# Side-chain swaps in a minibinder against a Lentimonas protein

The target was an unannotated protein from unclassified Lentimonas, possibly a single domain of it.

Target sequence: MNHLPEEVTKAWEARNPLAVLTTVSKSGTPNTVYVSCYGLGKGKQIMICDIKFGQTLNNLKHGKPEVSFLFQAPNFGAYQLKGIPHYATDGEQFEQGKAFAKPEATVRGVLAIEVTAIYKGSENIQC

Starting binder sequence: SEEFLKAFAQLSEEEQLKVLKRYMEENKEIYEENFGDELDVEHMSKPALIFLMRLLMQAIEASQ

Computed backbone of the complex, before any changes:
Amino acid sequence: MNHLPEEVTKAWEARNPLAVLTTVSKSGTPNTVYVSCYGLGKGKQIMICDIKFGQTLNNLKHGKPEVSFLFQAPNFGAYQLKGIPHYATDGEQFEQGKAFAKPEATVRGVLAIEVTAIYKGSENIQC
Amino acid sequence: SEEFLKAFAQLSEEEQLKVLKRYMEENKEIYEENFGDELDVEHMSKPALIFLMRLLMQAIEASQ
Repeated sequence: MNHLPEEVTKAWEARNPLAVLTTVSKSGTPNTVYVSCYGLGKGKQIMICDIKFGQTLNNLKHGKPEVSFLFQAPNFGAYQLKGIPHYATDGEQFEQGKAFAKPEATVRGVLAIEVTAIYKGSENIQC
Repeated sequence: SEEFLKAFAQLSEEEQLKVLKRYMEENKEIYEENFGDELDVEHMSKPALIFLMRLLMQAIEASQ
């Protein structure tokens, strides 16, 4: 089961369907993209399907172990979930995340974000 | 483009998806320029396609 704070899960259910993922290169350069194929994992995880990642994938493979995931929900606000990325192309993580994609989509891998910090604007939300 | 969205809402599910797919195909260069090429539009849900279309419409209007 997912264990994110109740405020966050309530906002999640009302969120705009496009979210924002930021990854960081080895040299510290951020890359920011919209993502649409994602969901809640077990515990405090966000899972995102890699269907056509480009620089994002390079950062996940070779970059810093820090990512940020941003979603916005009308009447709640914008929430930034920061954490440690784990990328898999097979196994339990891959199969769990692949389930968020349509059957006809070619999922190359699944990013699982181990959420370590949550912010609503400048406010840290205990997680 | 509220008139477009109102007319869009009157379409059947199948027609809405056709309109959304055609819109994205016709604006592929524009949305890739504005939002990058890492987003898999072909397999998006209808709600995600509608949201992306609204973002793209705003981006096009802002560039004019």

Every structure and every effect on binding described here was predicted by computer, not measured.

## Candidate 1: E38D and L39V

The starting design was the first template, the best design so far. Its loop residue E38 lay against target V33, F53 and G54, and hydrogen-bonded to the backbone of G54, Q55 and T56 and to the T56 side chain. Next door, binder L39 touched target Y34 and V35.

Predicted affinity fell, and the candidate could not be placed reliably on the target. Both swaps shortened a side chain, so either may have left its partners out of reach.

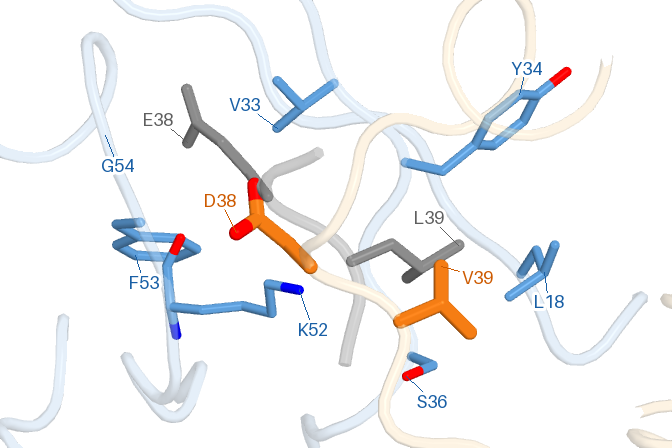
E38D and L39V overlaid on the template's pose near target V33, Y34 and G54, with old side chains gray, new ones orange and target residues blue. Each close-up shows one of several predicted models, with close polar atoms joined by dashes; a bond that most other predictions lack is treated as absent in the text.

## Candidate 2: F35Y and E38D

Here E38D was paired with a swap at binder F35, in helix 3, which rested on target Y34. The modelled interaction got weaker, with no dependable pose. Aspartate kept the charge but may have been too short for glutamate's hydrogen bonds, although the tyrosine could also have been responsible.

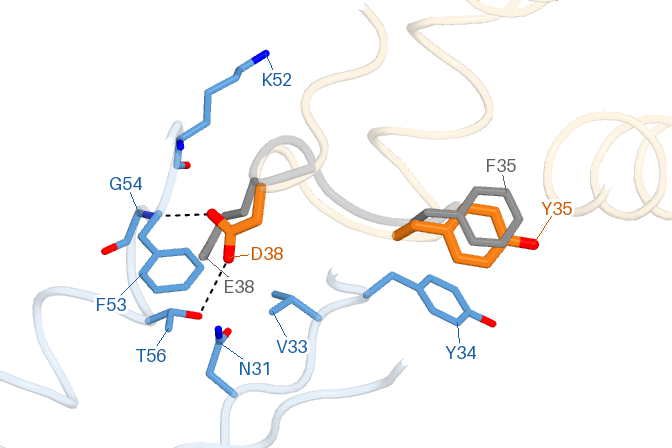
E38D and F35Y near target V33, Y34, G54 and T56.

## Candidate 3: H43F and F51Y

Binder H43, in the loop, touched target E104 and A105, while F51, in helix 4, covered target N16, P17 and L18. The pair was expected to hurt, and the binding geometry became uncertain. One swap removed a polar ring and the other added a hydroxyl, but their effects could not be separated.

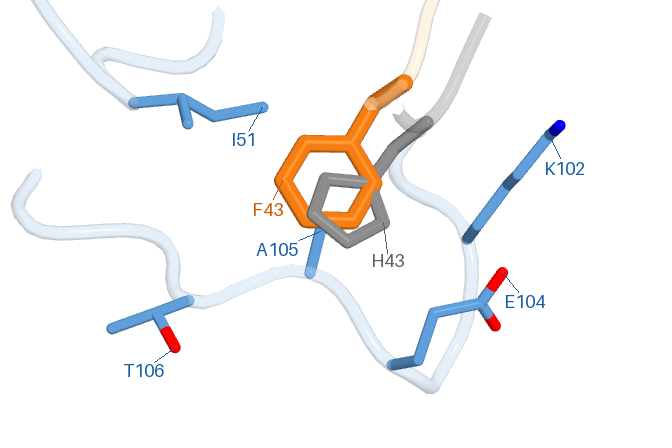
H43F beside target E104 and A105.

## Candidate 4: E38H

This swap put a ring in place of the binder glutamate that hydrogen-bonded to target G54, Q55 and T56. Predicted affinity dropped, and no trustworthy pose emerged. Backbone NH groups pair well with a carboxylate, which histidine probably could not imitate.

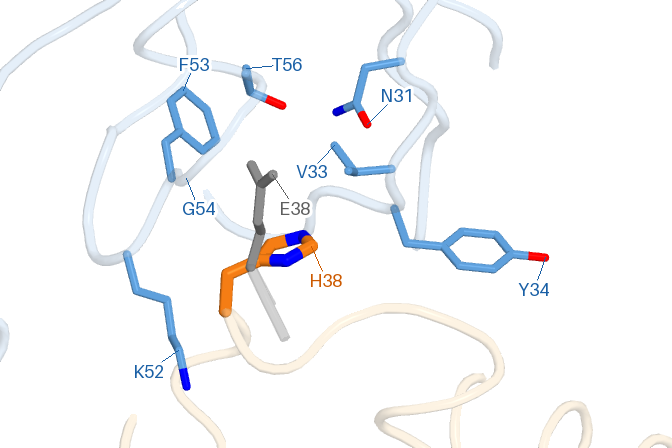
E38H overlaid on the template's pose near target F53, G54 and T56.

## Candidate 5: M44Q

In the binder's loop, M44 leaned on target S36 and hydrogen-bonded to target K102 through its backbone. With glutamine, the modelled interaction weakened and its geometry was unresolved. Glutamine offered the same backbone, so the loss more likely came from trading a greasy side chain for a polar one.

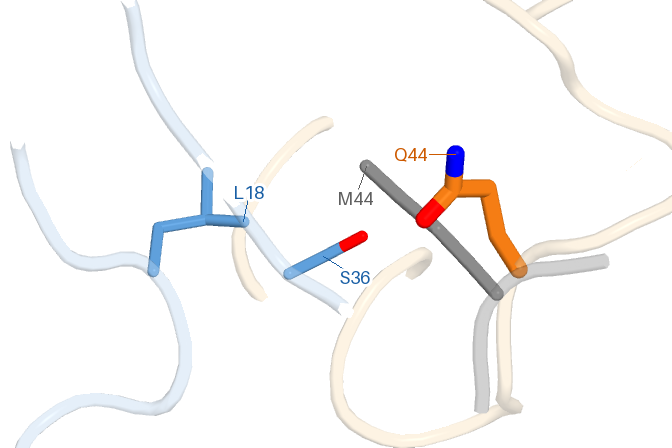
M44Q overlaid on the template's pose near target L18 and S36.

## Candidate 6: E38Q

Glutamine kept the length and shape of binder E38, the partner of target G54, Q55 and T56, but removed its charge. The swap was expected to hurt, and it left the pose in doubt. Reach alone seemed insufficient. The target's T56 starts a helix, and the free NH groups at a helix start often favor a negative charge.

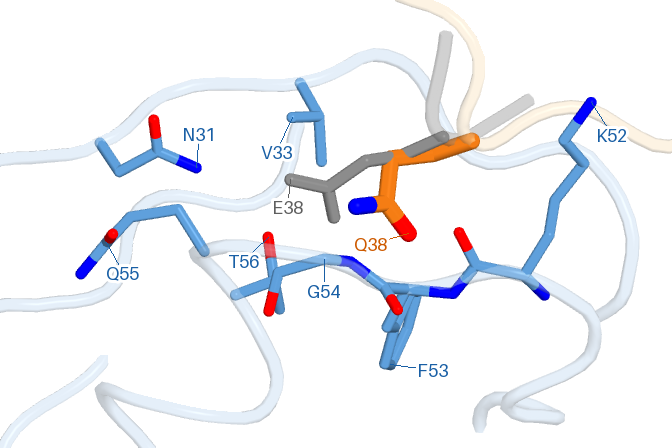
E38Q overlaid on the template's pose near target G54, Q55 and T56.

## Candidate 7: E38L and L52F

Binder E38, which lay along target V33, F53 and G54, became leucine. Binder L52, in helix 4 against target L18, became phenylalanine. Predicted affinity declined, and no credible complex formed. Lost hydrogen bonds at 38 or crowding at 52 could each have accounted for this.

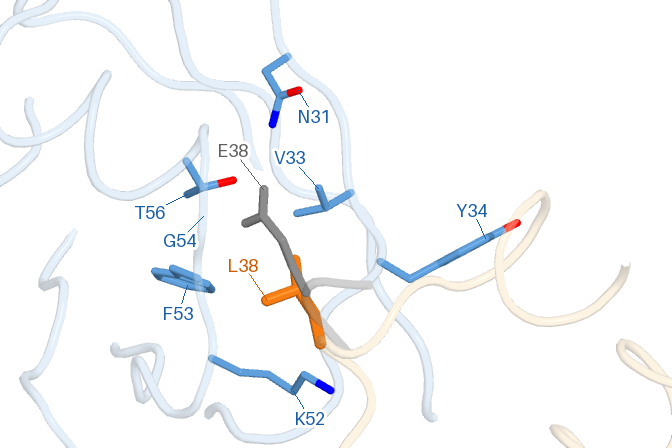
E38L overlaid on the template's pose near target V33, F53 and G54.

## Candidate 8: E38L

On its own, E38L placed a hydrocarbon where the binder's glutamate had met target V33 and the stretch from F53 to T56. The modelled interaction got weaker, again without a settled pose, so L52F was not needed to explain the previous loss. Leucine presumably left the target's polar groups without a partner.

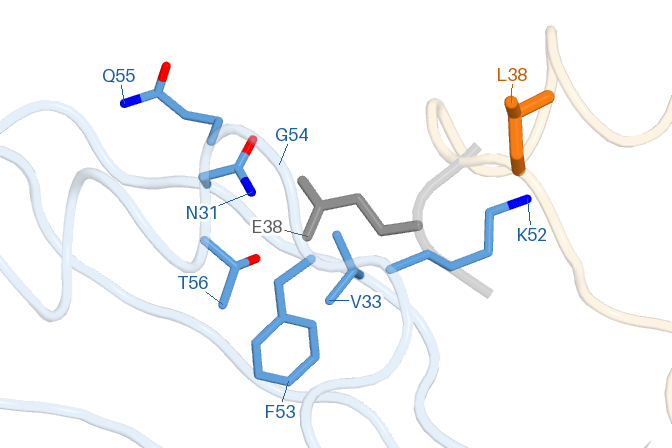
E38L overlaid on the template's pose near target V33, G54, Q55 and T56.

## Candidate 9: D40E

Binder D40 sat in the loop against target I51 and K52. Lengthening it by one carbon was expected to hurt, and the candidate's position on the target became unclear. The charge was unchanged, which suggested that the shorter side chain fitted the site or supported the loop better.

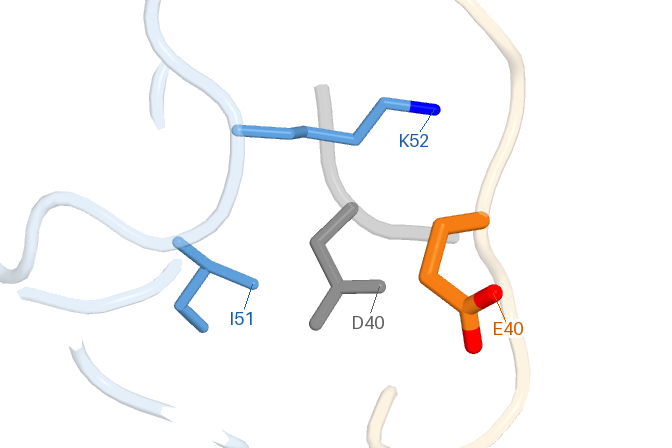
D40E overlaid on the template's pose beside target I51 and K52.

## Candidate 10: L55Y

Binder L55, in helix 4, made contact with target Y34. Predicted affinity fell with tyrosine there, and no reliable pose was found. Aromatic rings can pair well, but this one may have been too bulky for the space leucine had filled.

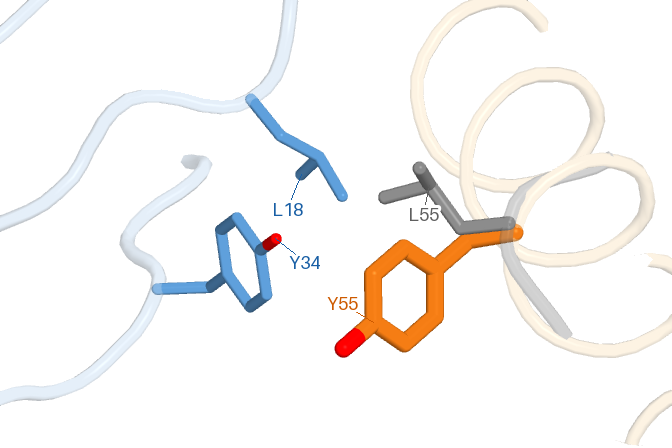
L55Y overlaid on the template's pose near target L18 and Y34.

## Candidate 11: A48V

The small binder residue A48, also in helix 4, touched target P17. Valine made the modelled interaction weaker and the docking uncertain. Its branched side chain may have crowded the proline, and it also suits a helix less well than alanine.

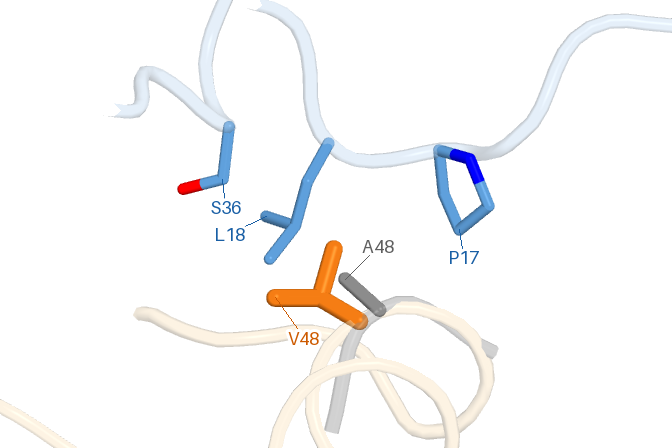
A48V overlaid on the template's pose near target P17, L18 and S36.

## Candidate 12: F35Y and S45G

Binder F35 rested on target Y34, whereas loop residue S45 had no lasting contact with the target. Together the swaps were expected to hurt, and they gave no convincing pose. The hydroxyl may have fitted poorly, or glycine may have loosened the loop. F35Y had now appeared in two weaker candidates, but never alone.

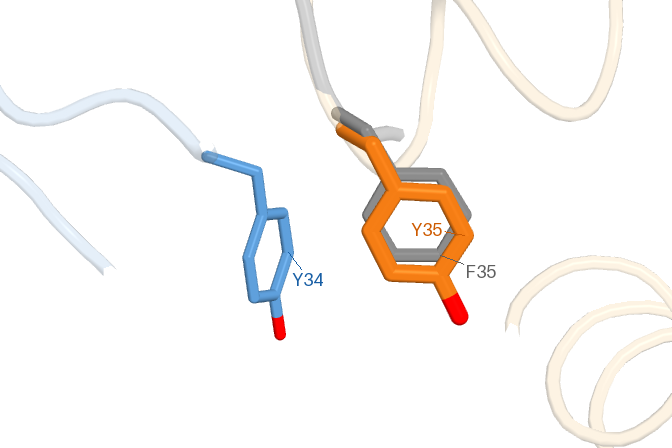
F35Y beside target Y34.

## Candidate 13: F51H

Binder F51 lay across target N16, P17 and L18, and this swap gave it a smaller, polar ring. Predicted affinity rose sharply, and the candidate became the new template.

H51 kept all those neighbors and added a hydrogen bond to the backbone of target L18. Elsewhere, binder E13 gained a salt bridge with target K102, and binder K28 no longer sat close to the like-charged target K52. Binder D37 lost its backbone hydrogen bond to that lysine, and binder A48 lost its steady contact with target P17.

Histidine probably suited this loop because it could both cover it and bond to it. Its ring nitrogens offered something that phenylalanine lacked and that tyrosine's distant hydroxyl might not supply. The wider rearrangement may also have contributed.

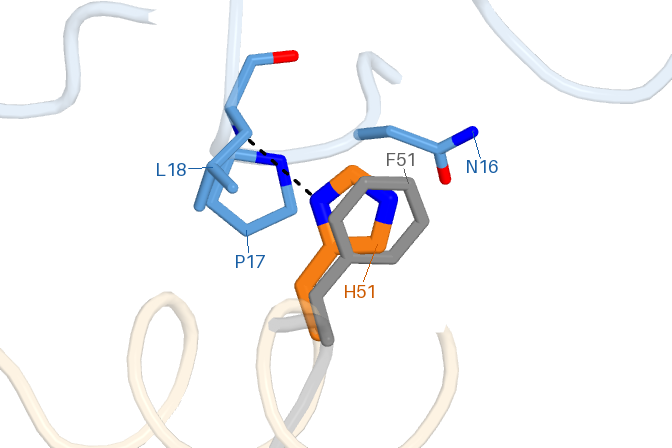
F51H against target N16, P17 and L18.

## Candidate 14: S45D

In the new template, binder S45 only grazed target K102. With aspartate, the modelled interaction got much weaker and no clear pose remained. An acid near a lysine would ordinarily be attractive, and the contacts did not explain the loss.

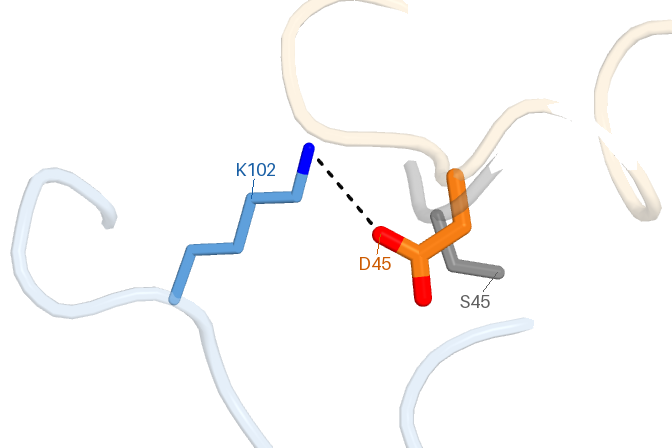
S45D near target K102.

## Candidate 15: L52Q

Binder L52 formed a hydrophobic contact with target L18. Glutamine was expected to hurt considerably, and the complex could not be modelled with confidence. A polar amide was probably a poor partner for the target's leucine side chain.

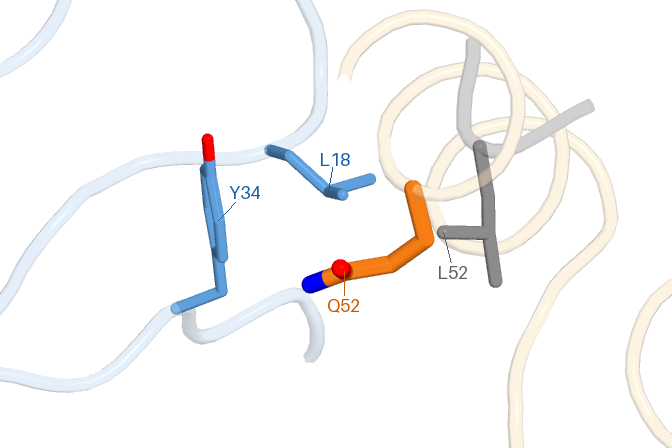
L52Q overlaid on the template's pose near target L18 and Y34.

## Candidate 16: H43M

This swap replaced the binder histidine beside target E104 and A105 with a flexible, nonpolar chain. Predicted affinity fell steeply, and the pose was unreliable. Like the earlier phenylalanine, methionine lacked histidine's polar nitrogens, which may have mattered next to an acidic residue.

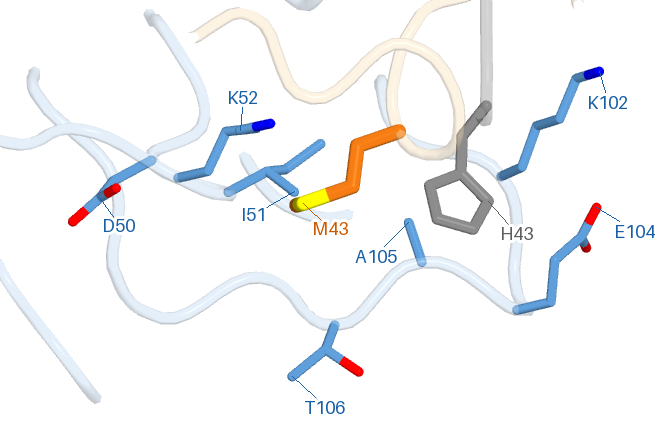
H43M overlaid on the template's pose near target K102, E104 and A105.

## Candidate 17: L39Q and A48N

Binder L39 nestled against target Y34 and V35, while binder A48 now only brushed target P17, L18 and S36. The modelled interaction weakened greatly, leaving no well-defined pose. Both swaps brought amides to largely nonpolar surroundings, and either could have been responsible.

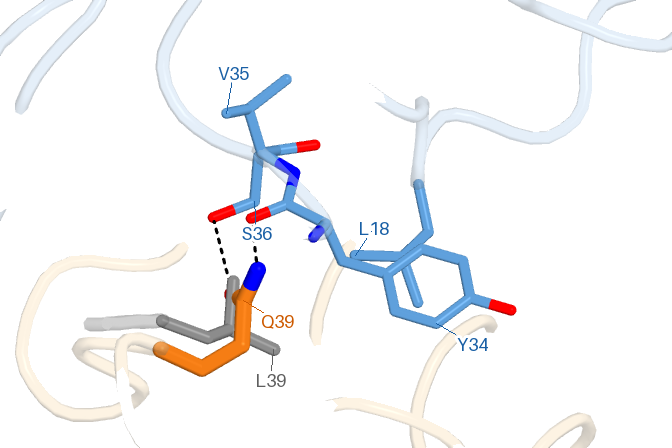
L39Q near target Y34 and V35.

## Candidate 18: K28P and S45D

Binder K28, in helix 3, had no persistent target contact in the template, and S45 lightly touched target K102. Together the swaps were expected to help, and both were carried forward.

P28 made no steady contact either, and D45 still only skimmed target K102. Since S45D alone had been far worse on the same template, K28P made the difference when aspartate was present, though it was never tried alone. The contacts did not explain the gain. Proline might have reshaped helix 3, but that remained a guess.

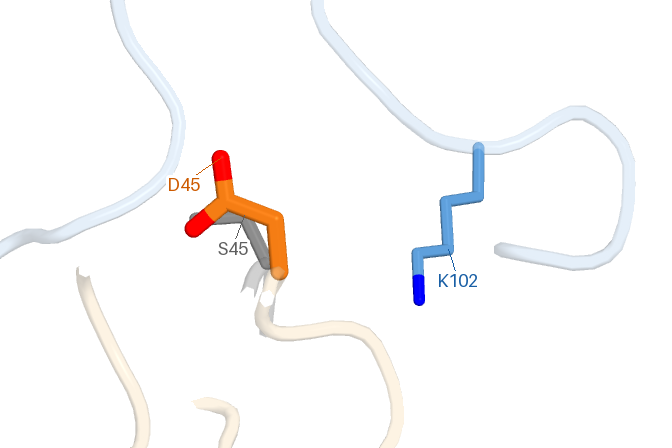
S45D near target K102.

## The final design

Candidate 18 was the best overall, carrying K28P, S45D and F51H. Its predicted affinity was far above that of the start, and its interface was modelled with confidence.

Final binder sequence: SEEFLKAFAQLSEEEQLKVLKRYMEENPEIYEENFGDELDVEHMDKPALIHLMRLLMQAIEASQ

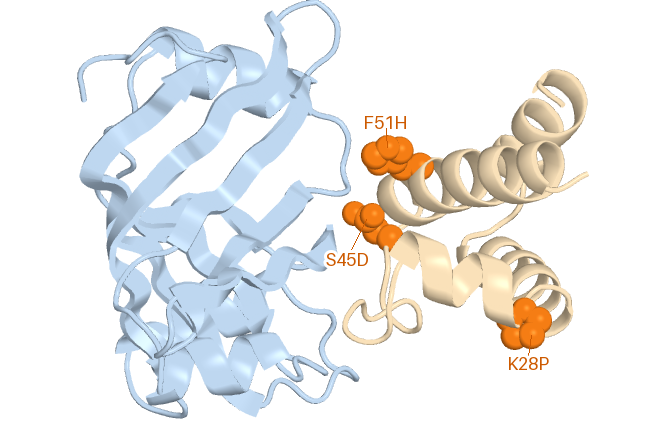
The final complex, with the target pale blue, the binder pale orange and the side chains that differ from the start as orange spheres.

## What the predictions favored

The predictions favored two polar anchors on the binder. One was glutamate at 38, bonding to the target backbone at G54 and Q55 and to the T56 side chain. The other was histidine at 51, covering target N16, P17 and L18 and bonding to the L18 backbone.

Nonpolar binder residues filled in around them: F35 on target Y34, L39 on Y34 and V35, M44 on S36, and L52 on L18. The binder's short acid D40 suited target I51 and K52, and its polar H43 suited target E104 and A105. Target K102 was held by binder E13 and the backbone of M44, although E13 was never varied.

On the binder, the predictions argued against losing the charge at 38, polar amides at 44 or 52, a nonpolar side chain at 43, and larger residues at 40, 48 or 55. The evidence on 35, 39 and aspartate at 38 was less direct, because it came only from paired swaps. Aspartate at 45 was favored only alongside proline at 28, so it should not be borrowed on its own.